# Reading an antibody interface through its substitutions

Our target is a helix-turn-helix domain-containing protein from Streptomycetaceae, and our binder is an antibody Fv.

Target: MSRAQLTGLAAPKHRKLATAQELADYCGVPLATVYQWSHRGGGPRMIKVGRHLRARWEDIERWLDEQAIDAA

Starting design: VH: EVQLVQSGAEVKKPGESLKISCKGSGYNFKVDIIGWVRQMPGKGLEWMGIIIPFLDLIRYSPSFQGQVTISADKSITTAYLQWSSLKASDTAMYYCARIHILIGGGSLDLWGQGTLVTVSS VL: DIVMTQTPLSSPVTLGQPASISCRSSQSLLKKKGKNGLSWLQQRPGQPPRLLIYEASNRLSGVPDRFSGSGAGTDFTLKISRVEAEDVGVYYCMQGKDTPKTFGGGTKVEIK

Computed backbone of the complex, before any changes:
């Protein structure tokens, strides 16, 4: 498990896919914000697995790097 | 929950070096980036620069480029501000502050307590 | 650099009365997502700055509702509906749209 997951997560990292709650915890945002991203755009690339919203950790990391550069 | 704690006040002479610290607790390296702000005695706030530790990216305000060094140690969640040779005009209060890259529109929503640096002969 | 101009420089106010602080930027602070990169900070005597308002009008959690922000583009206002003794201090606007980030010169609010 990567150290990056522990700042927002207590449990072992999901290897490829994050849940909406894991994404929210990792990013330090309310869960409602993650659902707003899914609904309106503006977050990392997200996919549906069955009825559940998921995101690849690689896509989350790439998107966060872009947001950090923009915020600087 | 999230907190920035700065190193203690410093009294120095011109020509001496100094490195002050800003340790974060409870923040996430991927969403929290650290800026430094100077406040000279009786004056307003001045943006010095910012570090994005996980990208090893540093951006200085033009007024401070070459005057100070900003750095970080990701393993202990600490940012630093450093002078190789202090001048009396460096006497000021120095704050670290965080930007949450996803919330607050680039605002400085968390501030350290400040480190007073006094440089006098 | 985006120049931030605050008025007034000093705002002596009778306790319980309103105060209004203006901030004007040399360039539009409107970002591509429709948000203004403008925030308001409060610095009480002897304390570090504290964020009050972000994105022009959003009050940070824990900030009293007597503080409100408004405006867009280049003209922004912070209002304190009823000034209390604890509101004494210097107020700064800050733009977060462009690098380098820049502050207004500050407005001192004091009880007369």
């Amino acid at each position: 498990m990567s150290r990056a997951q522990l700042t927002g997560l207590a449990a072992p990292k999901h290897r490829k896919l994050a849940t909406a709650q894991e994404l929210a915890d990792y990013c330090g945002v309310p869960l409602a914000t993650v659902y707003q991203w899914s609904h309106r755009g503006g977050g990392p690339r997200m996919i549906k697995v069955g009825r559940h919203l998921r995101a690849r950790w690689e896509d989350i990391e790439r998107w966060l790097d872009e947001q950090a550069i923009d915020a600087a | 929950e999230v907190q920035l704690v700065q190193s203690g006040a410093e009294v120095k002479k011109p020509g001496e070096s100094l490195k002050i610290s800003c340790k974060g607790s409870g923040y996430n390296f991927k969403v929290d980036i650290i800026g430094w702000v100077r406040q000279m005695p009786g004056k307003g706030l001045e943006w010095m620069g910012i570090i994005i530790p996980f990208l090893d990216l540093i951006r200085y305000s033009p007024s401070f480029q070459g005057q100070v060094t900003i750095s970080a140690d990701k393993s202990i969640t600490t940012a630093y501000l450093q002078w190789s040779s202090l001048k009396a005009s460096d006497t000021a209060m120095y704050y670290c502050a965080r930007i949450h890259i996803l919330i607050g529109g680039g605002s400085l929503d968390l501030w350290g307590q400040g480190t007073l640096v006094t440089v006098s002969s | 650099d985006i120049v931030m101009t605050q008025t007034p420089l000093s705002s002596p106010v009778t306790l319980g009365q309103p105060a209004s602080i203006s901030c004007r930027s040399s360039q539009s602070l409107l970002k591509k997502k429709g948000k203004n990169g403008l925030s308001w900070l409060q610095q009480r005597p002897g304390q570090p700055p504290r964020l009050l308002i972000y994105e022009a009008s959003n009050r940070l959690s824990g900030v009293p509702d007597r503080f409100s922000g408004s405006g867009a583009g280049t003209d922004f206002t912070l209002k304190i509906s009823r000034v209390e003794a604890e509101d004494v201090g210097v107020y700064y606007c800050m733009q977060g749209k462009d690098t380098p980030k820049t502050f207004g010169g500050g407005t001192k609010v004091e009880i007369k």

The site joins two stretches of the target. One includes Y26 and C27 at the end of a helix, G28 and V29 in a loop, and helical W37. The other follows a helix through W63, L64, D65, Q67, A68, I69 and A71 to the terminal A72.

Binder residues are labelled heavy or light and numbered sequentially along each chain. Every structure and outcome here is computed, and none is measured in a laboratory. Each mutant is made from the running best, initially the starting design, and compared with it.

## Heavy F29N

Heavy F29, in CDR-H1, only grazes target R3. How does binding shift, if at all, with asparagine here?

Result: Predicted binding stays about level, and the running best stands. Asparagine finds no lasting contact, which suggests that the ring's brush with the target contributes little.

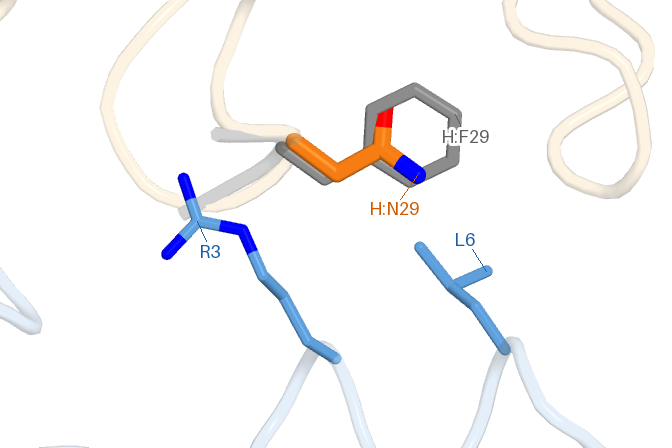
Heavy F29N near target R3 and L6, with the old side chain gray, the new one orange and target residues blue. In every panel, a dashed line is a polar contact in that particular model; a bond that most other predictions lack is treated as absent in the text.

## Heavy I101H

Heavy I101, in CDR-H3, lies against target Q67, A68 and A71. With histidine, is binding increased, decreased or unchanged?

Result: Decreased, in the prediction. Histidine keeps target Q67 and A68 but loses A71. Among other shifts, heavy V31 leaves target C27 and heavy I52 leaves target A72. A flat, polar ring probably fits these alanines less well than a branched hydrocarbon.

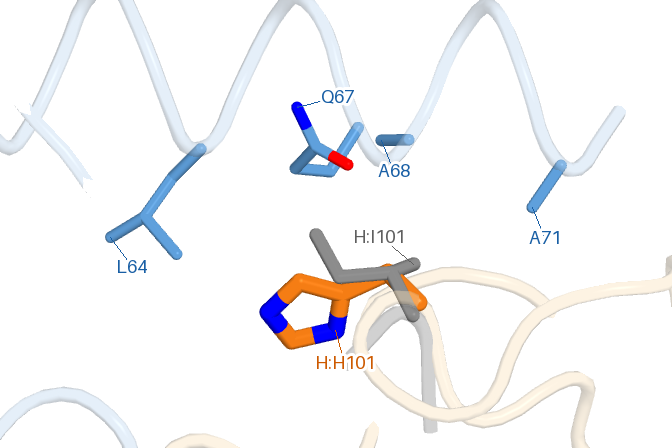
Heavy I101H with target L64, Q67, A68 and A71.

## Heavy H100R

Heavy H100, also in CDR-H3, lightly touches target C27 and G28. Is the arginine mutant predicted to be the better binder?

Result: No, predicted worse. The mutant cannot be placed reliably on the target, so we have no contacts to interpret. A long, charged side chain may be hard to accommodate here.

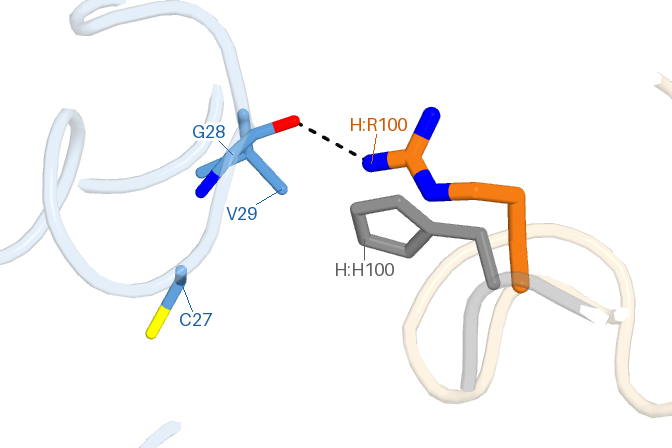
Heavy H100R with target C27, G28 and V29.

## Heavy I101L

Leucine, an isomer of isoleucine, replaces heavy I101 where it meets target Q67, A68 and A71. Your verdict?

Result: Detrimental to predicted binding. Like histidine, leucine retains target Q67 and A68 and gives up A71. Heavy I33 gains target A68, while heavy K30 loses target Y26. Hydrophobicity alone seems insufficient: the position of the branch may matter too.

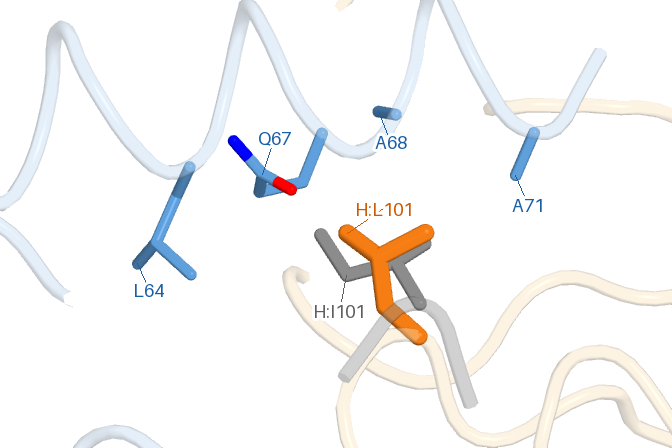
Heavy I101L with target L64, Q67, A68 and A71.

## Heavy F29V

Back at heavy F29, which skims target R3, the ring gives way to a small, branched valine. Does binding move?

Result: Not appreciably, as modelled, so phenylalanine stays. Valine rests against target T7, heavy K30 reaches target L9, and light K101 adds a hydrogen bond to the backbone of target A72. Added contacts need not make a better design.

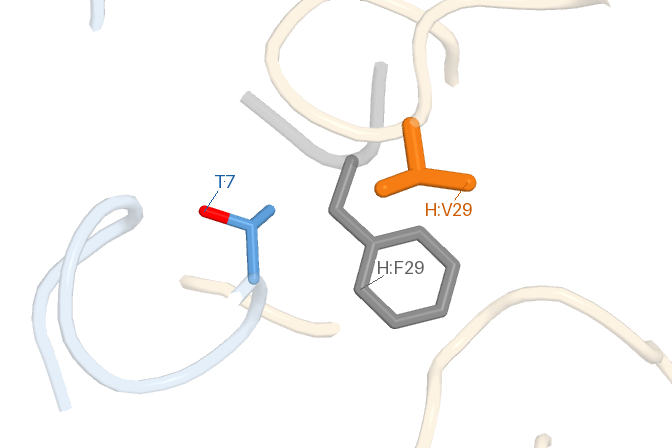
Heavy F29V near target T7, with the old binder laid onto the new pose.

## Light K101M

Light K101, in CDR-L3, hydrogen-bonds to the backbone of target A71. Would you class methionine as raising binding, lowering it or leaving it alone?

Result: Predicted binding falls sharply, and no dependable pose emerges. Methionine has a similar length but lacks the charged amino group. A positive hydrogen-bond donor probably suits the carbonyls near the target's C-terminus.

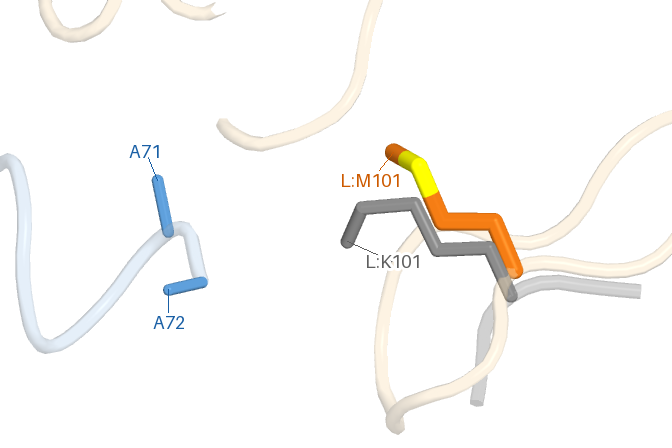
Light K101M with target A71 and A72.

## Heavy F29I

Now isoleucine replaces heavy F29, with its glancing contact to target R3. Should we expect a better binder?

Result: No, predicted comparable, and the substitution is left behind. Isoleucine has no persistent target contact. With asparagine and valine also tolerated, this position appears to matter little to the interface.

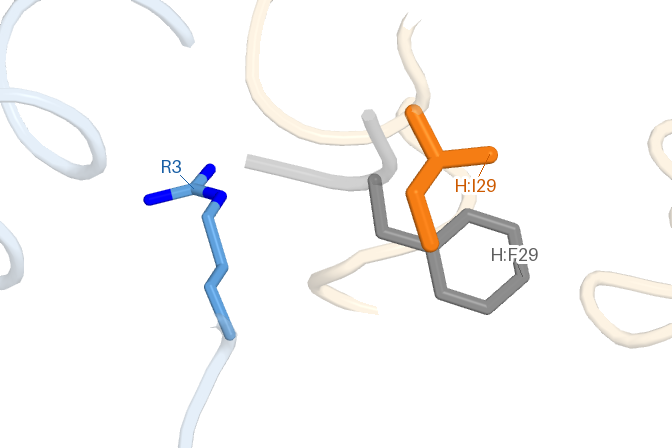
Heavy F29I near target R3.

## Heavy I33Y

Heavy I33, in CDR-H1, sits against target A71 and A72. What is the verdict on tyrosine?

Result: Detrimental, by the calculation. The complex has no trustworthy arrangement, so the reason is tentative: the larger ring may crowd the end of the target's helix.

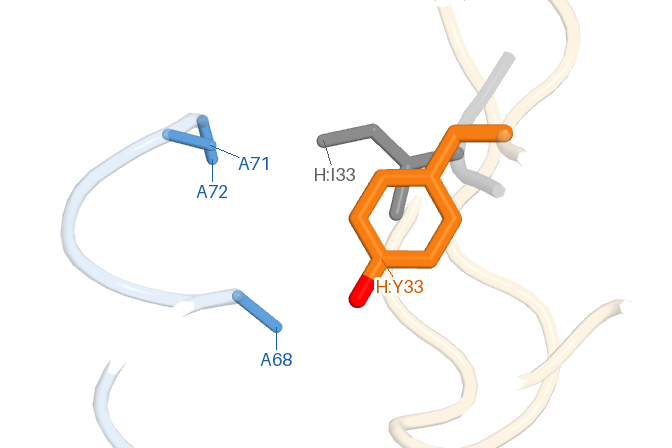
Heavy I33Y with target A68, A71 and A72.

## Heavy L102E

Heavy L102, in CDR-H3, nestles among target C27, W37, W63, L64 and Q67. Which way, if either, does glutamate shift binding?

Result: Predicted binding shifts far downward, and the mutant's placement is uncertain. This patch is mostly hydrophobic, so burying a carboxylate there would probably strip away its water with little compensation.

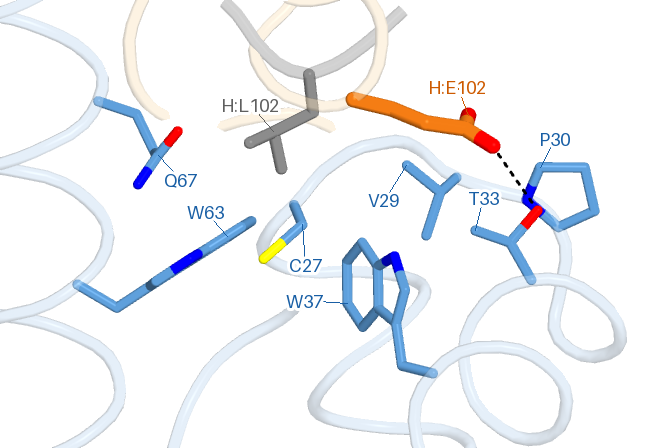
Heavy L102E with target C27, V29, P30, T33, W37, W63 and Q67.

## Heavy H100N

Heavy H100, just brushing target C27 and G28, becomes the smaller asparagine. Is binding increased, decreased or unchanged?

Result: Decreased, as computed. Asparagine holds no steady contact. Heavy I33 gains target A68, but heavy V31, I52 and I101 lose target C27, A72 and A71, respectively. Since arginine also fares worse, histidine may help shape the surrounding loops.

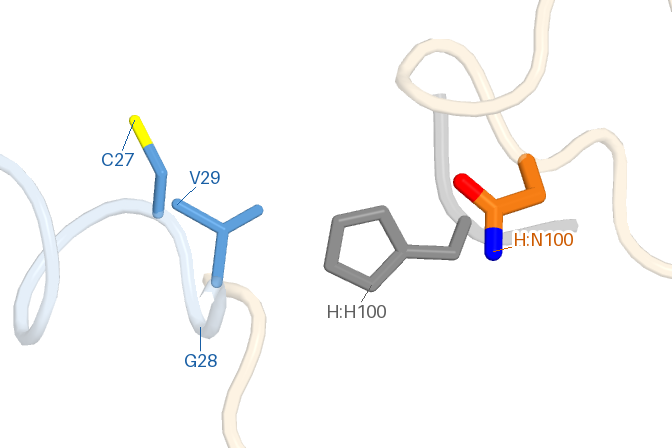
Heavy H100N with target C27, G28 and V29.

## Heavy F54R

Heavy F54, in CDR-H2, leans on target A68. Is the arginine mutant predicted to bind better?

Result: Yes, predicted better, and it becomes the running best. Arginine forms salt bridges with target E61 and D65, hydrogen-bonds to the E61 backbone, and lies along L64, D65 and A68. Light K101 gains a backbone hydrogen bond to target A72, while heavy V31 and I52 lose target C27 and A68, respectively.

Arginine probably suits this helix face because its hydrocarbon stem covers nonpolar surface while its positive tip reaches acidic residues a turn apart.

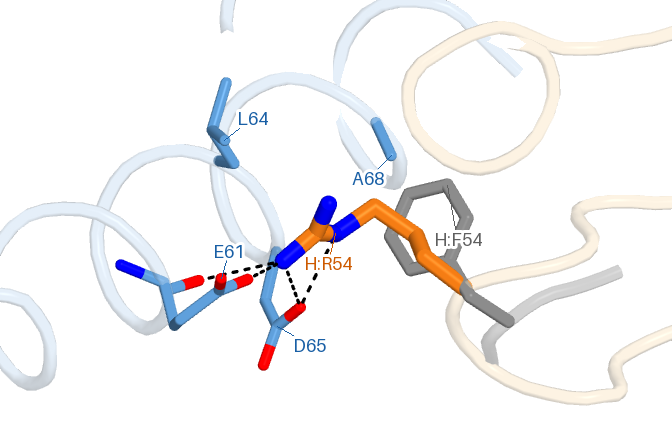
Heavy F54R with target E61, L64, D65 and A68.

## Heavy L102W

In the running best, heavy L102 touches target C27, V29, W37, W63, L64 and Q67. Verdict on tryptophan?

Result: Detrimental to modelled binding. Tryptophan keeps those partners and hydrogen-bonds to the backbone of target C27, and heavy I52 regains target A68. However, heavy R54 loses its packing against target D65 and A68, and heavy I101 loses target A71. The bulky ring may fit at its neighbours' expense.

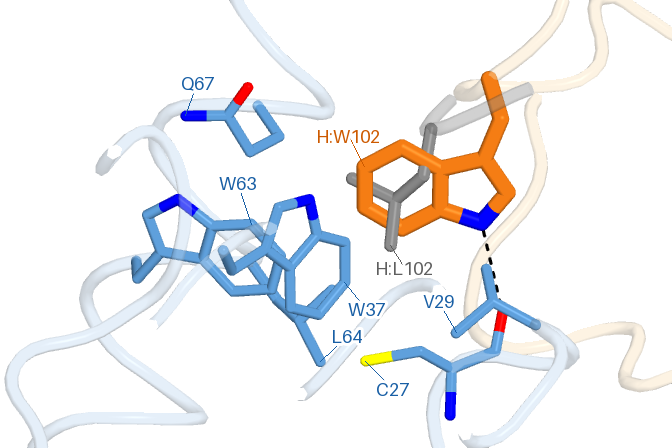
Heavy L102W with target C27, V29, W37, W63, L64 and Q67.

## Heavy I103F

Heavy I103, in CDR-H3, rests on target V29. Can you tell how binding shifts, if at all, with phenylalanine?

Result: It hardly shifts in the prediction, and isoleucine stays. Phenylalanine makes no stable contact, so the packing against target V29 seems dispensable.

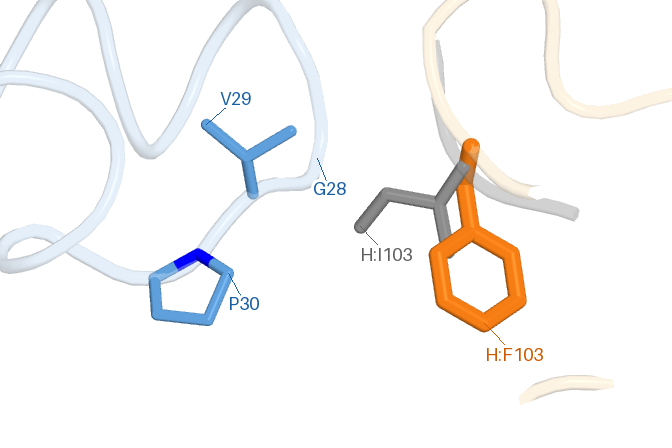
Heavy I103F with target G28, V29 and P30.

## Heavy D32Y

Heavy D32, in CDR-H1, has no consistent contact with the target. Classify the effect of tyrosine on binding: increased, decreased or unchanged?

Result: Greatly increased, in the prediction. This mutant, which also carries heavy F54R, becomes the running best.

Tyrosine makes no consistent contact either. Heavy V31 regains target C27, and heavy I52 and L55 gain target A68, while heavy I33, R54 and I101 lose packing against target A72, D65 and Q67, respectively. These exchanges do not explain so large a gain. Removing the charge or adding the ring may settle the loops into a more favorable shape.

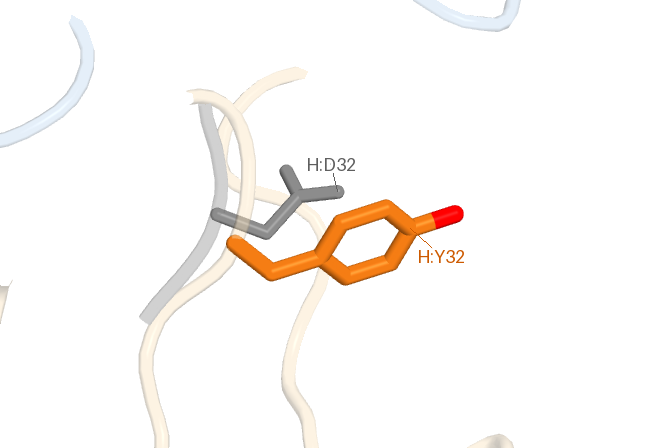
Heavy D32Y, with no target residue close enough to be drawn.

## Heavy L102F

Heavy L102 now contacts target C27, W37, W63, L64 and Q67. Does phenylalanine give the better predicted binder?

Result: No, predicted worse. The ring trades target Q67 for V29. Heavy Y32 now packs against target C27 and hydrogen-bonds to its backbone, and heavy I33 gains target A68. Meanwhile heavy V31 loses target C27, and heavy I52 and L55 lose target A68. As with tryptophan, aromatic bulk seems to disturb the surrounding fit.

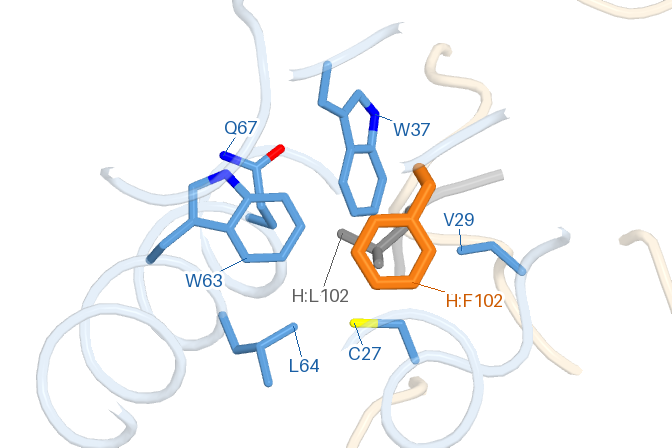
Heavy L102F with target C27, V29, W37, W63, L64 and Q67.

## Heavy G105S

Heavy G105, in CDR-H3, makes no lasting target contact. What is your verdict on serine?

Result: Neutral, as predicted, so glycine remains. Serine does not engage the target either, and the loop apparently has room for a small side chain.

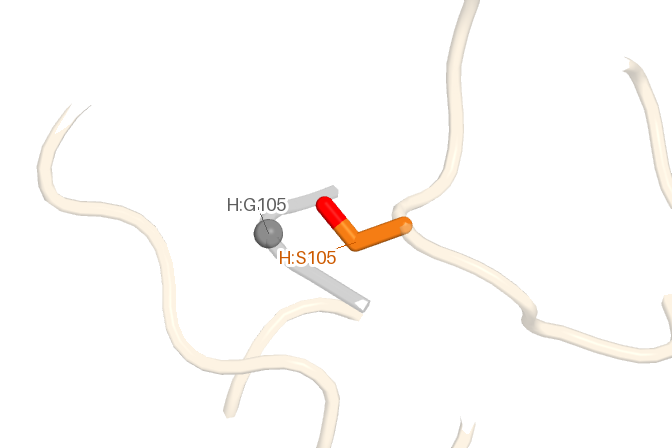
Heavy G105S, with no target residue near enough to be shown.

## Heavy R54I

Heavy R54 forms salt bridges with target E61 and D65, bonds to the E61 backbone and covers L64 and A68. How does binding respond to isoleucine?

Result: Predicted binding shifts downward, so arginine stays. Isoleucine touches only target L64, and heavy I52 loses target A68. Heavy K30 picks up a salt bridge with target E61 and heavy I101 gains target A71, apparently without making up the difference. Both phenylalanine and isoleucine trail arginine, suggesting that its polar interactions matter.

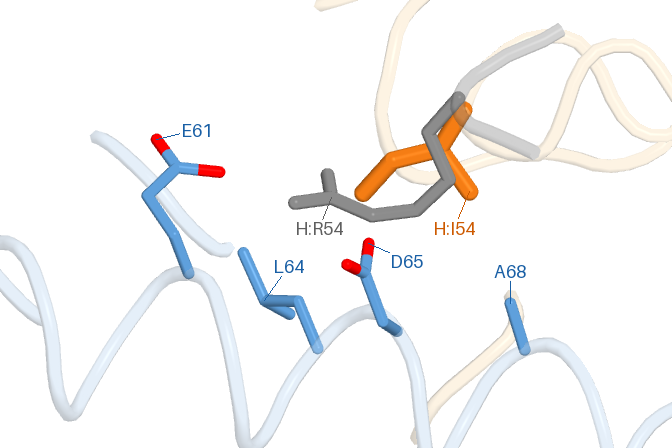
Heavy R54I with target E61, L64, D65 and A68.

## The design with heavy F54R and D32Y

The overall best carries heavy F54R and heavy D32Y. It is predicted to bind far better than the starting design, and its interface is modelled with confidence.

Final design: VH: EVQLVQSGAEVKKPGESLKISCKGSGYNFKVYIIGWVRQMPGKGLEWMGIIIPRLDLIRYSPSFQGQVTISADKSITTAYLQWSSLKASDTAMYYCARIHILIGGGSLDLWGQGTLVTVSS VL: DIVMTQTPLSSPVTLGQPASISCRSSQSLLKKKGKNGLSWLQQRPGQPPRLLIYEASNRLSGVPDRFSGSGAGTDFTLKISRVEAEDVGVYYCMQGKDTPKTFGGGTKVEIK

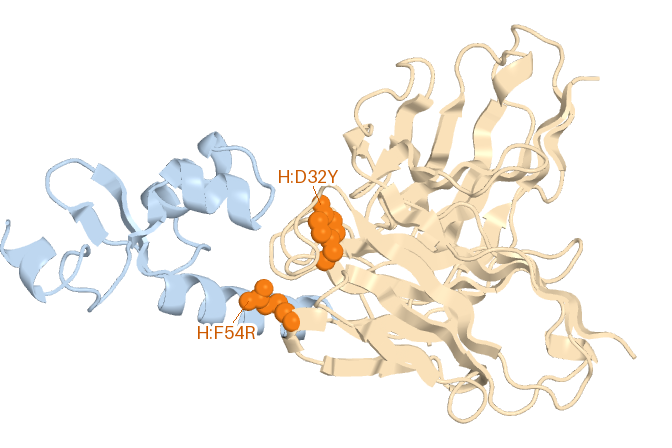
The whole final complex, with the target pale blue, the binder pale orange and the side chains changed by heavy D32Y and F54R as orange spheres.

## What does this target want from a binder?

The predictions favor a medium-sized aliphatic side chain in the patch around target C27, W37, W63 and L64. Leucine at heavy 102 serves best of those tried, with aromatic rings worse and glutamate far worse. Along the terminal helix, they favor arginine at heavy 54 for target E61 and D65, and isoleucine at heavy 33 and 101 for the nearby alanines.

They also favor tyrosine over aspartate at heavy 32, probably for indirect reasons, and histidine at heavy 100, which hydrogen-bonds to the backbone of target C27 in the final design. Lysine at light 101 is strongly preferred to methionine, although it has no steady target contact in the final model. Heavy 29, 103 and 105 tolerate the substitutions tried without a clear gain.

On these predictions, avoid negative charge in the hydrophobic patch, rings in place of heavy I33, I101 or L102, and nonpolar replacements for heavy R54 or light K101.